The binder, a nanobody, covers a patch where a strand runs beside a helix on an anti-sigma factor antagonist from Micrococcales.

Target sequence: MGRLRPRGVERDHPGRALSWPQGPVHRRKADRPVNLTVTSGSAYAVIALEGRLTAPGVPRLRSAISELVDGGSNRVVIDLAGTEFVDSSGLGALIGGLKSARLAGGDLRIARVTEPVRRVLKLTNLDRVLREYDTVEAAFDER

Starting nanobody: DVQLQASGGGSVQAGGSLRLSCVASQNIDKLVSWGWYRQVPGSQRERVALIGKGFIIYAGSVEGRFTISRDNAKNSIYLQMNNLKPEDSAVYYCRALHDNVYWGQGTQVTVSS

Computed backbone of the complex, before any changes:
Amino acid sequence: MGRLRPRGVERDHPGRALSWPQGPVHRRKADRPVNLTVTSGSAYAVIALEGRLTAPGVPRLRSAISELVDGGSNRVVIDLAGTEFVDSSGLGALIGGLKSARLAGGDLRIARVTEPVRRVLKLTNLDRVLREYDTVEAAFDER
Amino acid sequence: DVQLQASGGGSVQAGGSLRLSCVASQNIDKLVSWGWYRQVPGSQRERVALIGKGFIIYAGSVEGRFTISRDNAKNSIYLQMNNLKPEDSAVYYCRALHDNVYWGQGTQVTVSS
């Protein structure tokens, strides 16, 4: 069972069980926001992720996609080579980005998916909507 | 509401470097994004580099050659432009997004062969 564990407790939730972070203990070690490197080109833009794609990183990923799409870059590749973990919030951000790109007449595709993340995509049936590609260059290569 | 003052343009030979600066009139913590666009006569402005909250966007044509940075204490961003090429010649504009989009005055960059 390689599923993410969003059940019952969200890591960034404020609303229900009070978790912690920490008595005073911080959760920063486990929930560092993913690092993003973004390059926009004429054919497509690339967002390369490094680290864990979880709730703390969702706002920055959504904002990066919004800036790309609003600026006319509606074909987006998410390069996942540096990401070995994704939770339900991270999956939601990818799906939200897909919707945004498609509404703007483009698409969002994923590339260089690691085995742990691939297992999560299959278990959640999101591999049906987020087609993976072996390389970034192949993602928008003619169809 | 937000006033932006850009500077640092000039003339340089291909392979040279320039550093652009942009100073904001207000605290930059509230900006959604802040960066540089450029425009060649007869074309639309194109994004060159932009700092958002937790990310940076570079145009592919400048990646590896240009570096955007921020100095919060001076309410400033900078664009370090290395290995300049003639196709980098343009008017460069500082752009900030808060409640609206704000533009600074352009600064000319001219790169000669």
């Amino acid at each position: 069972m390689g599923r993410l564990r969003p059940r019952g407790v969200e890591r960034d939730h404020p609303g229900r069980a009070l978790s912690w972070p920490q008595g005073p203990v911080h959760r920063r070690k486990a929930d560092r926001p993913v690092n993003l490197t973004v390059t926009s080109g004429s054919a497509y833009a690339v967002i390369a992720l490094e680290g864990r794609l979880t709730a703390p990183g969702v706002p920055r990923l959504r904002s990066a996609i919004s800036e790309l799409v609003d600026g006319g870059s509606n074909r987006v590749v998410i390069d996942l080579a540096g990401t070995e973990f994704v939770d339900s919030s991270g999956l939601g951000a990818l799906i939200g980005g897909l919707k945004s790109a498609r509404l703007a007449g483009g698409d969002l595709r994923i590339a260089r998916v690691t085995e742990p993340v691939r297992r999560v995509l299959k278990l959640t049936n999101l591999d049906r909507v987020l087609r993976e590609y072996d390389t970034v260059e192949a993602a928008f290569d003619e169809r | 509401d937000v006033q932006l003052q850009a500077s640092g343009g000039g003339s340089v030979q291909a392979g040279g470097s320039l550093r652009l600066s942009c100073v904001a009139s207000q605290n930059i913590d509230k900006l959604v994004s802040w960066g540089w666009y450029r425009q060649v006569p007869g074309s639309q402005r194109e994004r060159v580099a932009l700092i958002g909250k937790g990310f940076i966007i570079y145009a592919g044509s400048v990646e590896g050659r240009f570096t955007i940075s921020r100095d919060n204490a001076k309410n400033s961003i900078y664009l370090q432009m290395n290995n300049l090429k003639p196709e980098d010649s343009a008017v460069y504009y500082c752009r900030a997004l808060h409640d609206n989009v704000y533009w600074g005055q352009g600064t000319q960059v001219t790169v000669s062969s």

Numbering is sequential along each chain, with no antibody scheme, and residues belong to the binder unless marked as the target's. At the start, the backbone of I56, Y58 and G60 pairs with the target strand at V38 and S40, while S33, R47, L50 and F55 surround E67 on the target helix. All structures and binding outcomes here are computer predictions, not measurements.

## Mutant 1

What do I57L, Y58F and A59F do together in CDR2? They are predicted to weaken binding greatly. Originally, I57 rests against target V38 and L68, Y58 pairs with the strand, and A59 grazes it. The mutant cannot be placed reliably, and no single change can be blamed.

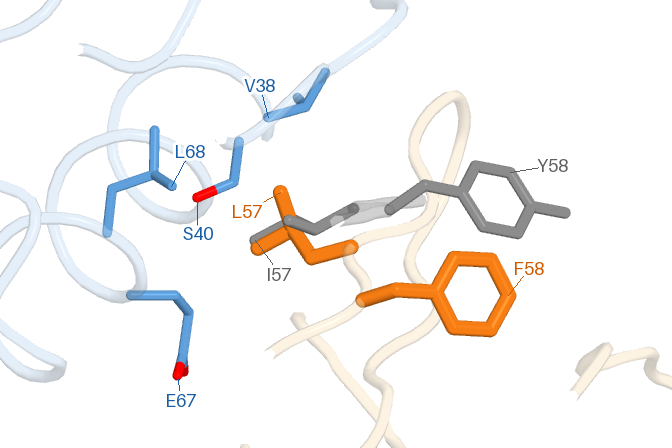
I57L and Y58F near target V38, S40, E67 and L68, with old side chains gray, new ones orange and target residues blue. Here and below, any dashes link polar atoms that lie close in one sampled model; a bond that most other predictions lack is treated as absent in the text.

## Mutant 2

How does S33N fare in CDR1? It is predicted to impair binding severely. Serine hydrogen-bonds to target E67. The longer asparagine may not fit that geometry, though no dependable pose confirms this.

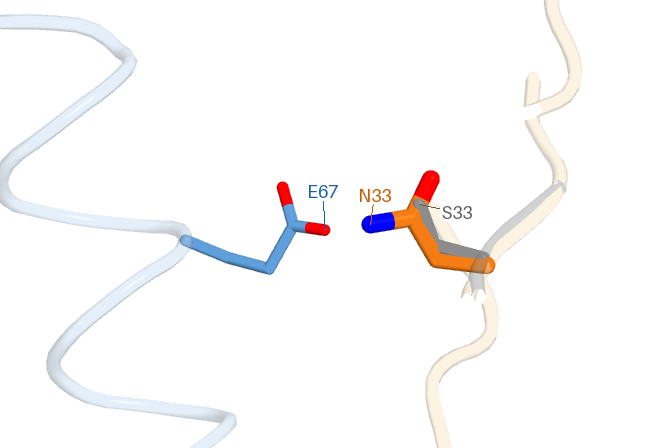
S33N beside target E67, laid onto the earlier pose.

## Mutant 3

What about I57Y? Predicted binding weakens sharply. Isoleucine sits against the nonpolar target residues V38 and L68, where tyrosine is perhaps too bulky. The mutant's placement is uncertain.

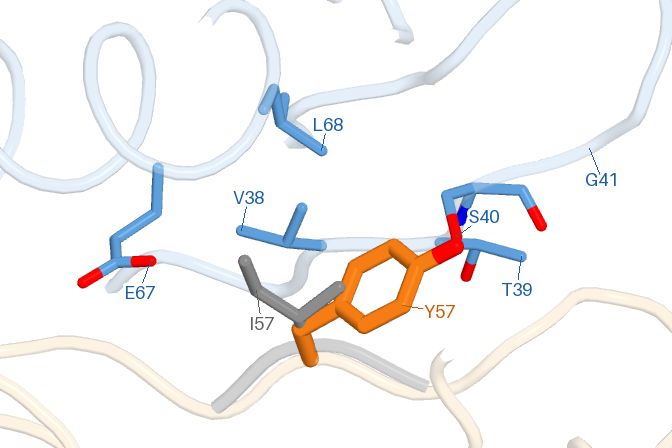
I57Y on the earlier pose, near target V38, S40, E67 and L68.

## Mutant 4

What follows from I56F? It is predicted to improve binding, giving the best design so far. Both residues hydrogen-bond through their backbone to target V38, so the contacts do not explain the gain.

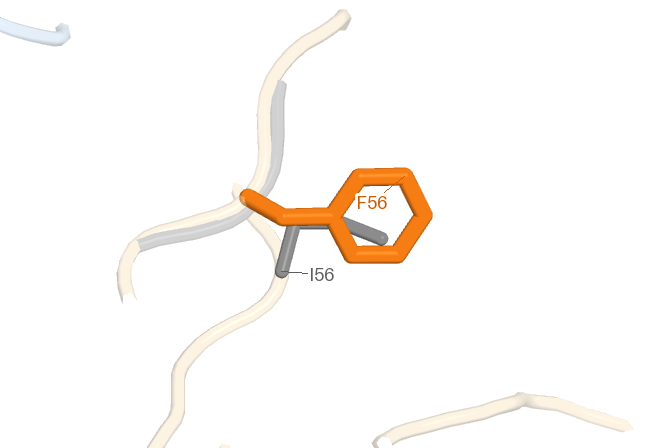
I56F, with the old binder laid onto the new pose and no target residue close enough to draw.

## Mutant 5

What if F55I and F56W come together? The pair is predicted to impair binding greatly, leaving no trustworthy pose. F55 lies against the target helix, while F56 bonds to the strand through its backbone. Losing the ring at 55 is a plausible cause, but the changes are not separated.

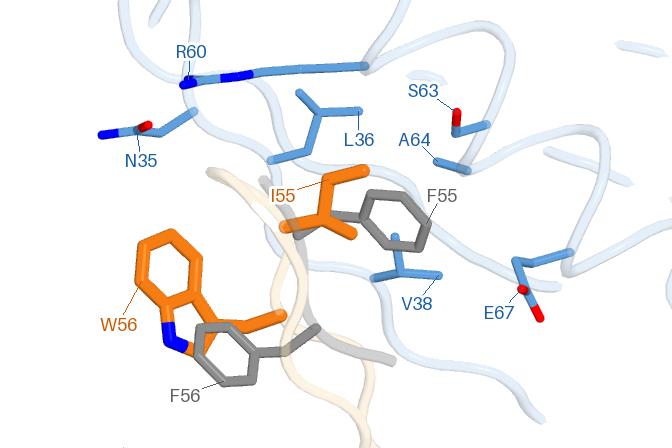
F55I and F56W near target L36, V38, S63, A64 and E67.

## Mutant 6

What does the charge reversal K53E do? It is predicted to weaken binding. The binder shifts, and glutamate, like lysine before it, only brushes target R60. That faint contact leaves the loss unexplained.

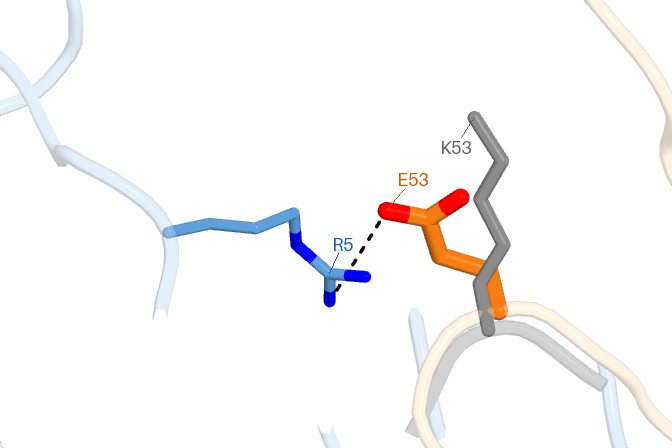
K53E with target R5.

## Mutant 7

How does L97K fare in CDR3? It is predicted to strengthen binding and is carried forward with F56. Leucine scarcely reaches target E67, whereas lysine forms salt bridges with target E67 and D70. A positive charge appears to suit this acidic stretch of helix.

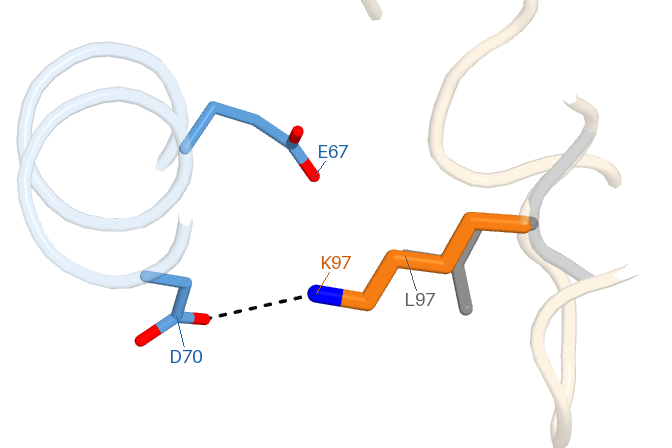
L97K beside target E67 and D70.

## Mutant 8

What comes of F55W with I57M? Together they are predicted to improve binding, and both join the best design so far. In a shifted pose, W55 keeps the contacts with target S63, A64 and E67, adds target L36 and R60, and hydrogen-bonds to target S63. M57 retains target V38 and L68 and also reaches A64.

Elsewhere, S33 settles against target E67, and G54 and F56 gain backbone hydrogen bonds to target L36. The broader ring and flexible methionine may fill the space between helix and strand better, though neither earns separate credit.

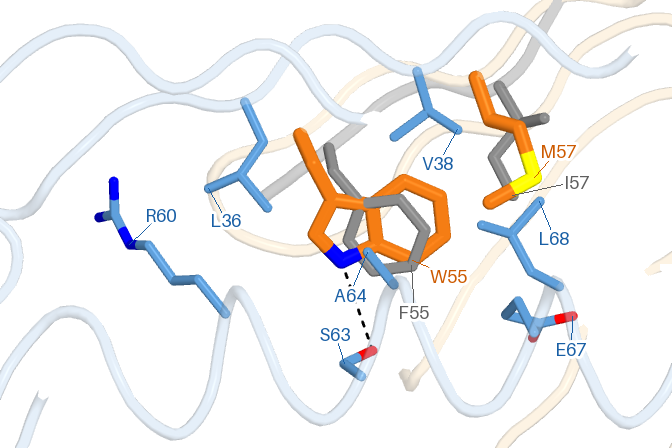
F55W and I57M among target L36, V38, R60, S63, A64, E67 and L68.

## Mutant 9

And L50M with A59R? This pair is predicted to weaken binding. Methionine loosens leucine's contact with target E67, and arginine only skims target S40. As the binder moves, F56 meets target G8 but loses its backbone bond to target L36, while S33 and W55 stop packing against target E67 and R60, respectively. Either change could be responsible.

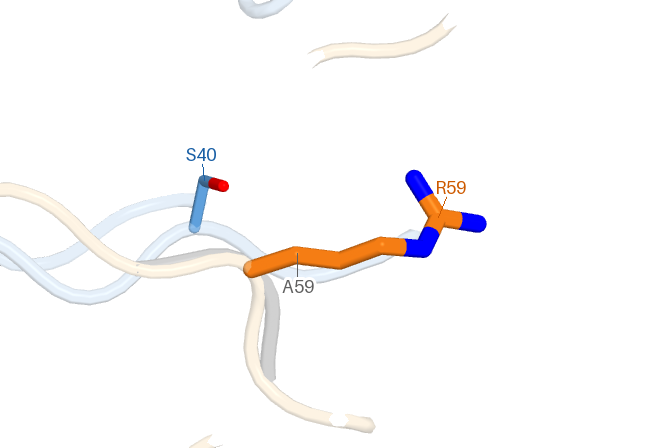
A59R near target S40, with the old binder laid onto the new pose.

## Mutant 10

What happens with G54I? Binding is predicted to weaken greatly. Isoleucine leans on target R60, but positions 54 and 56 lose their backbone bonds to target L36. Glycine probably permits a backbone shape or close approach that this pairing needs.

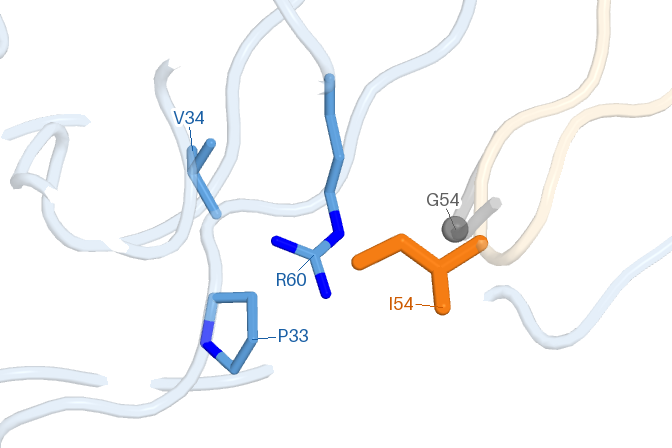
G54I near target P33, V34 and R60, with the old binder laid onto the new pose.

## Mutant 11

What does M57K do? It is predicted to impair binding severely, and no convincing pose emerges. Methionine nestles among target V38, A64 and L68, where burying lysine's charge would likely be costly.

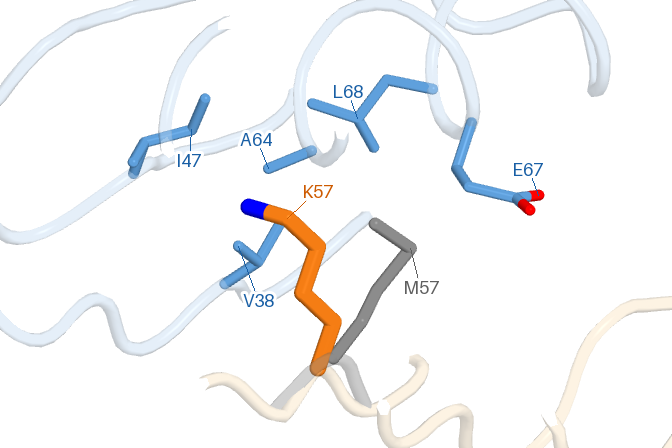
M57K on the earlier pose, near target V38, A64 and L68.

## Mutant 12

How do S33Y and K97N fare together? They are predicted to weaken binding sharply. S33 hydrogen-bonds to target E67, and K97 pairs with the charges of target E67 and D70. The new pose is unreliable, but crowding at 33 and lost charge at 97 could each contribute.

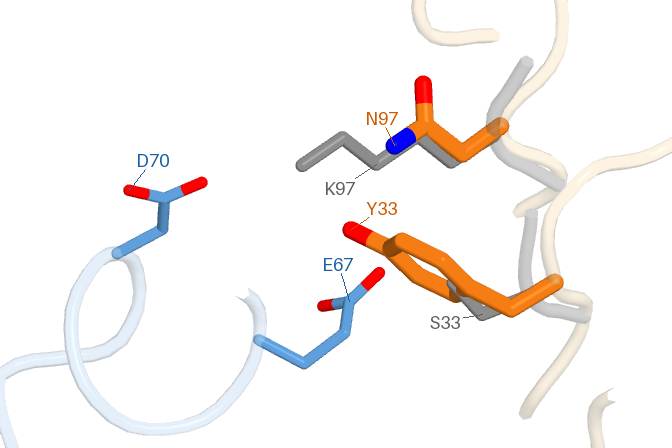
S33Y and K97N on the earlier pose, beside target E67 and D70.

## Mutant 13

What is the effect of L50N? It is predicted to impair binding greatly. Leucine presses against target E67, which asparagine hardly reaches. In the shifted pose, R47 gains a salt bridge to target E67 but loses its hydrogen bond to target S73, and G54 and F56 lose their backbone bonds to target L36. Since methionine also loosens the contact, leucine's shape may matter alongside its nonpolar character.

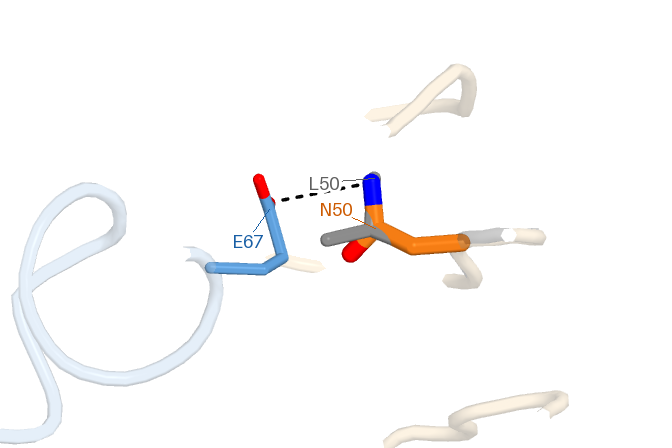
L50N beside target E67, with the old binder laid onto the new pose.

## Mutant 14

What do K53E, F56K and V101L do in combination? They are predicted to strengthen binding, and all enter the best design so far. Where K53 only grazes target R60, E53 forms a salt bridge. K56 keeps the backbone bonds to target L36 and V38, and position 101 makes no consistent contact before or after.

The salt bridge may help, but K53E alone is predicted to weaken binding in mutant 6. Its value may depend on the surrounding changes, and the credit cannot be divided.

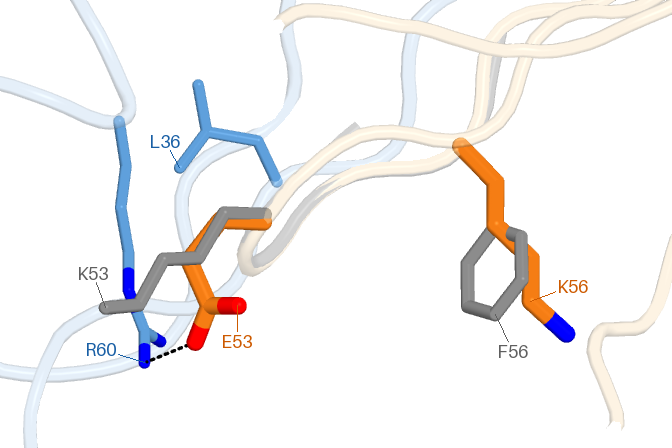
F56K and K53E with target L36 and R60.

## Mutant 15

What about V32Q, W55Q and A59Y? The set is predicted to impair binding severely, with no credible pose. V32 and A59 touch the target only lightly, whereas W55 spans target L36 and the helix. Losing that ring is the likeliest cause, though it is not isolated here.

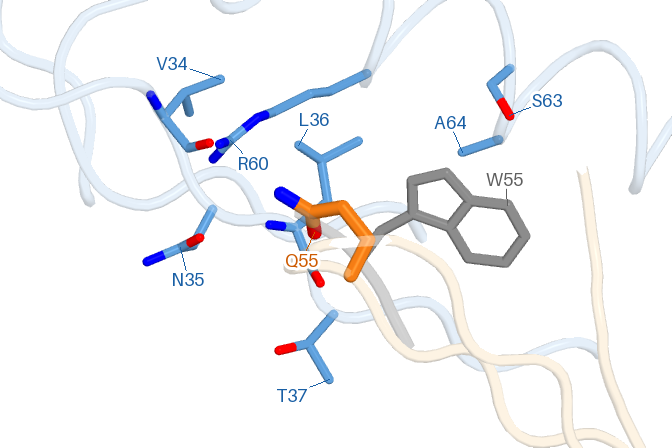
W55Q on the earlier pose, near target L36, R60, S63 and A64.

## Mutant 16

How does E53L compare? It is predicted to weaken binding. Leucine trades the salt bridge for packing against target P59 and R60. M57 gains contact with target E67, but S33 stops packing there, G54 loses its bond to target L36, and W55 leaves target R60. In this setting, a negative charge seems to suit position 53 better.

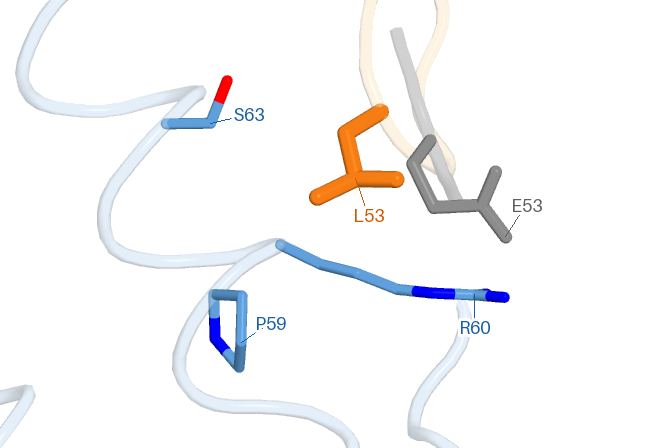
E53L near target P59, R60 and S63.

## Mutant 17

What results from G54L with M57W? Binding is predicted to weaken greatly. Beforehand, G54 bonds to the backbone of target L36, and M57 fits against target V38, A64 and L68. Added bulk at either position could disrupt this arrangement, but the mutant cannot be positioned with confidence.

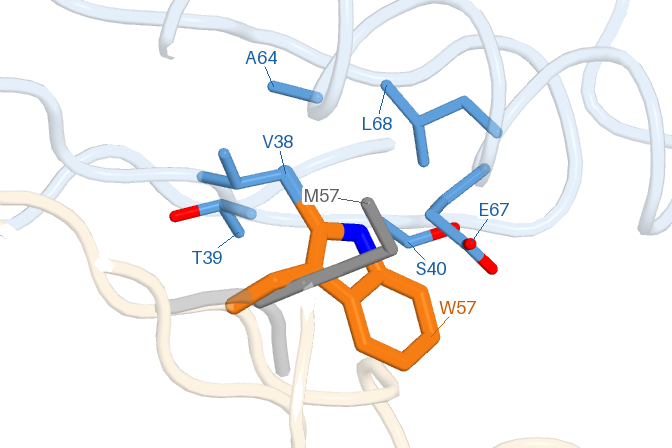
M57W near target V38, A64, E67 and L68.

## What this target wants

The best design overall is mutant 14: DVQLQASGGGSVQAGGSLRLSCVASQNIDKLVSWGWYRQVPGSQRERVALIGEGWKMYAGSVEGRFTISRDNAKNSIYLQMNNLKPEDSAVYYCRAKHDNLYWGQGTQVTVSS

Relative to the start, it carries K53E, F55W, I56K, I57M, L97K and V101L, which together are predicted to strengthen binding greatly.

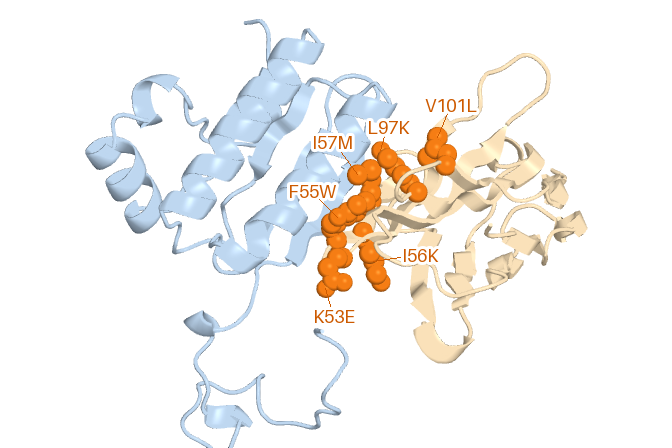
The final complex, with the target pale blue, the binder pale orange and side chains that differ from the start as orange spheres.

Along the target strand, the predictions favor backbone pairing from binder positions 54, 56, 58 and 60 to target L36, V38 and S40. Glycine is preferred at 54, while 56 keeps its pairing with quite different side chains. Between strand and helix, they favor a large aromatic at 55 and a medium-sized nonpolar residue at 57, best met here by tryptophan with methionine.

Around target E67, the favored design keeps a small hydrogen-bonding serine at 33 and leucine at 50, with R47 bonding to the target backbone. Complementary charges complete the interface: R95 pairs with target E67, K97 with target E67 and D70, and, in this setting, E53 with target R60. The predictions argue against enlarging 33 or 54, replacing leucine at 50, removing the ring at 55, or placing a charge or bulky ring at 57.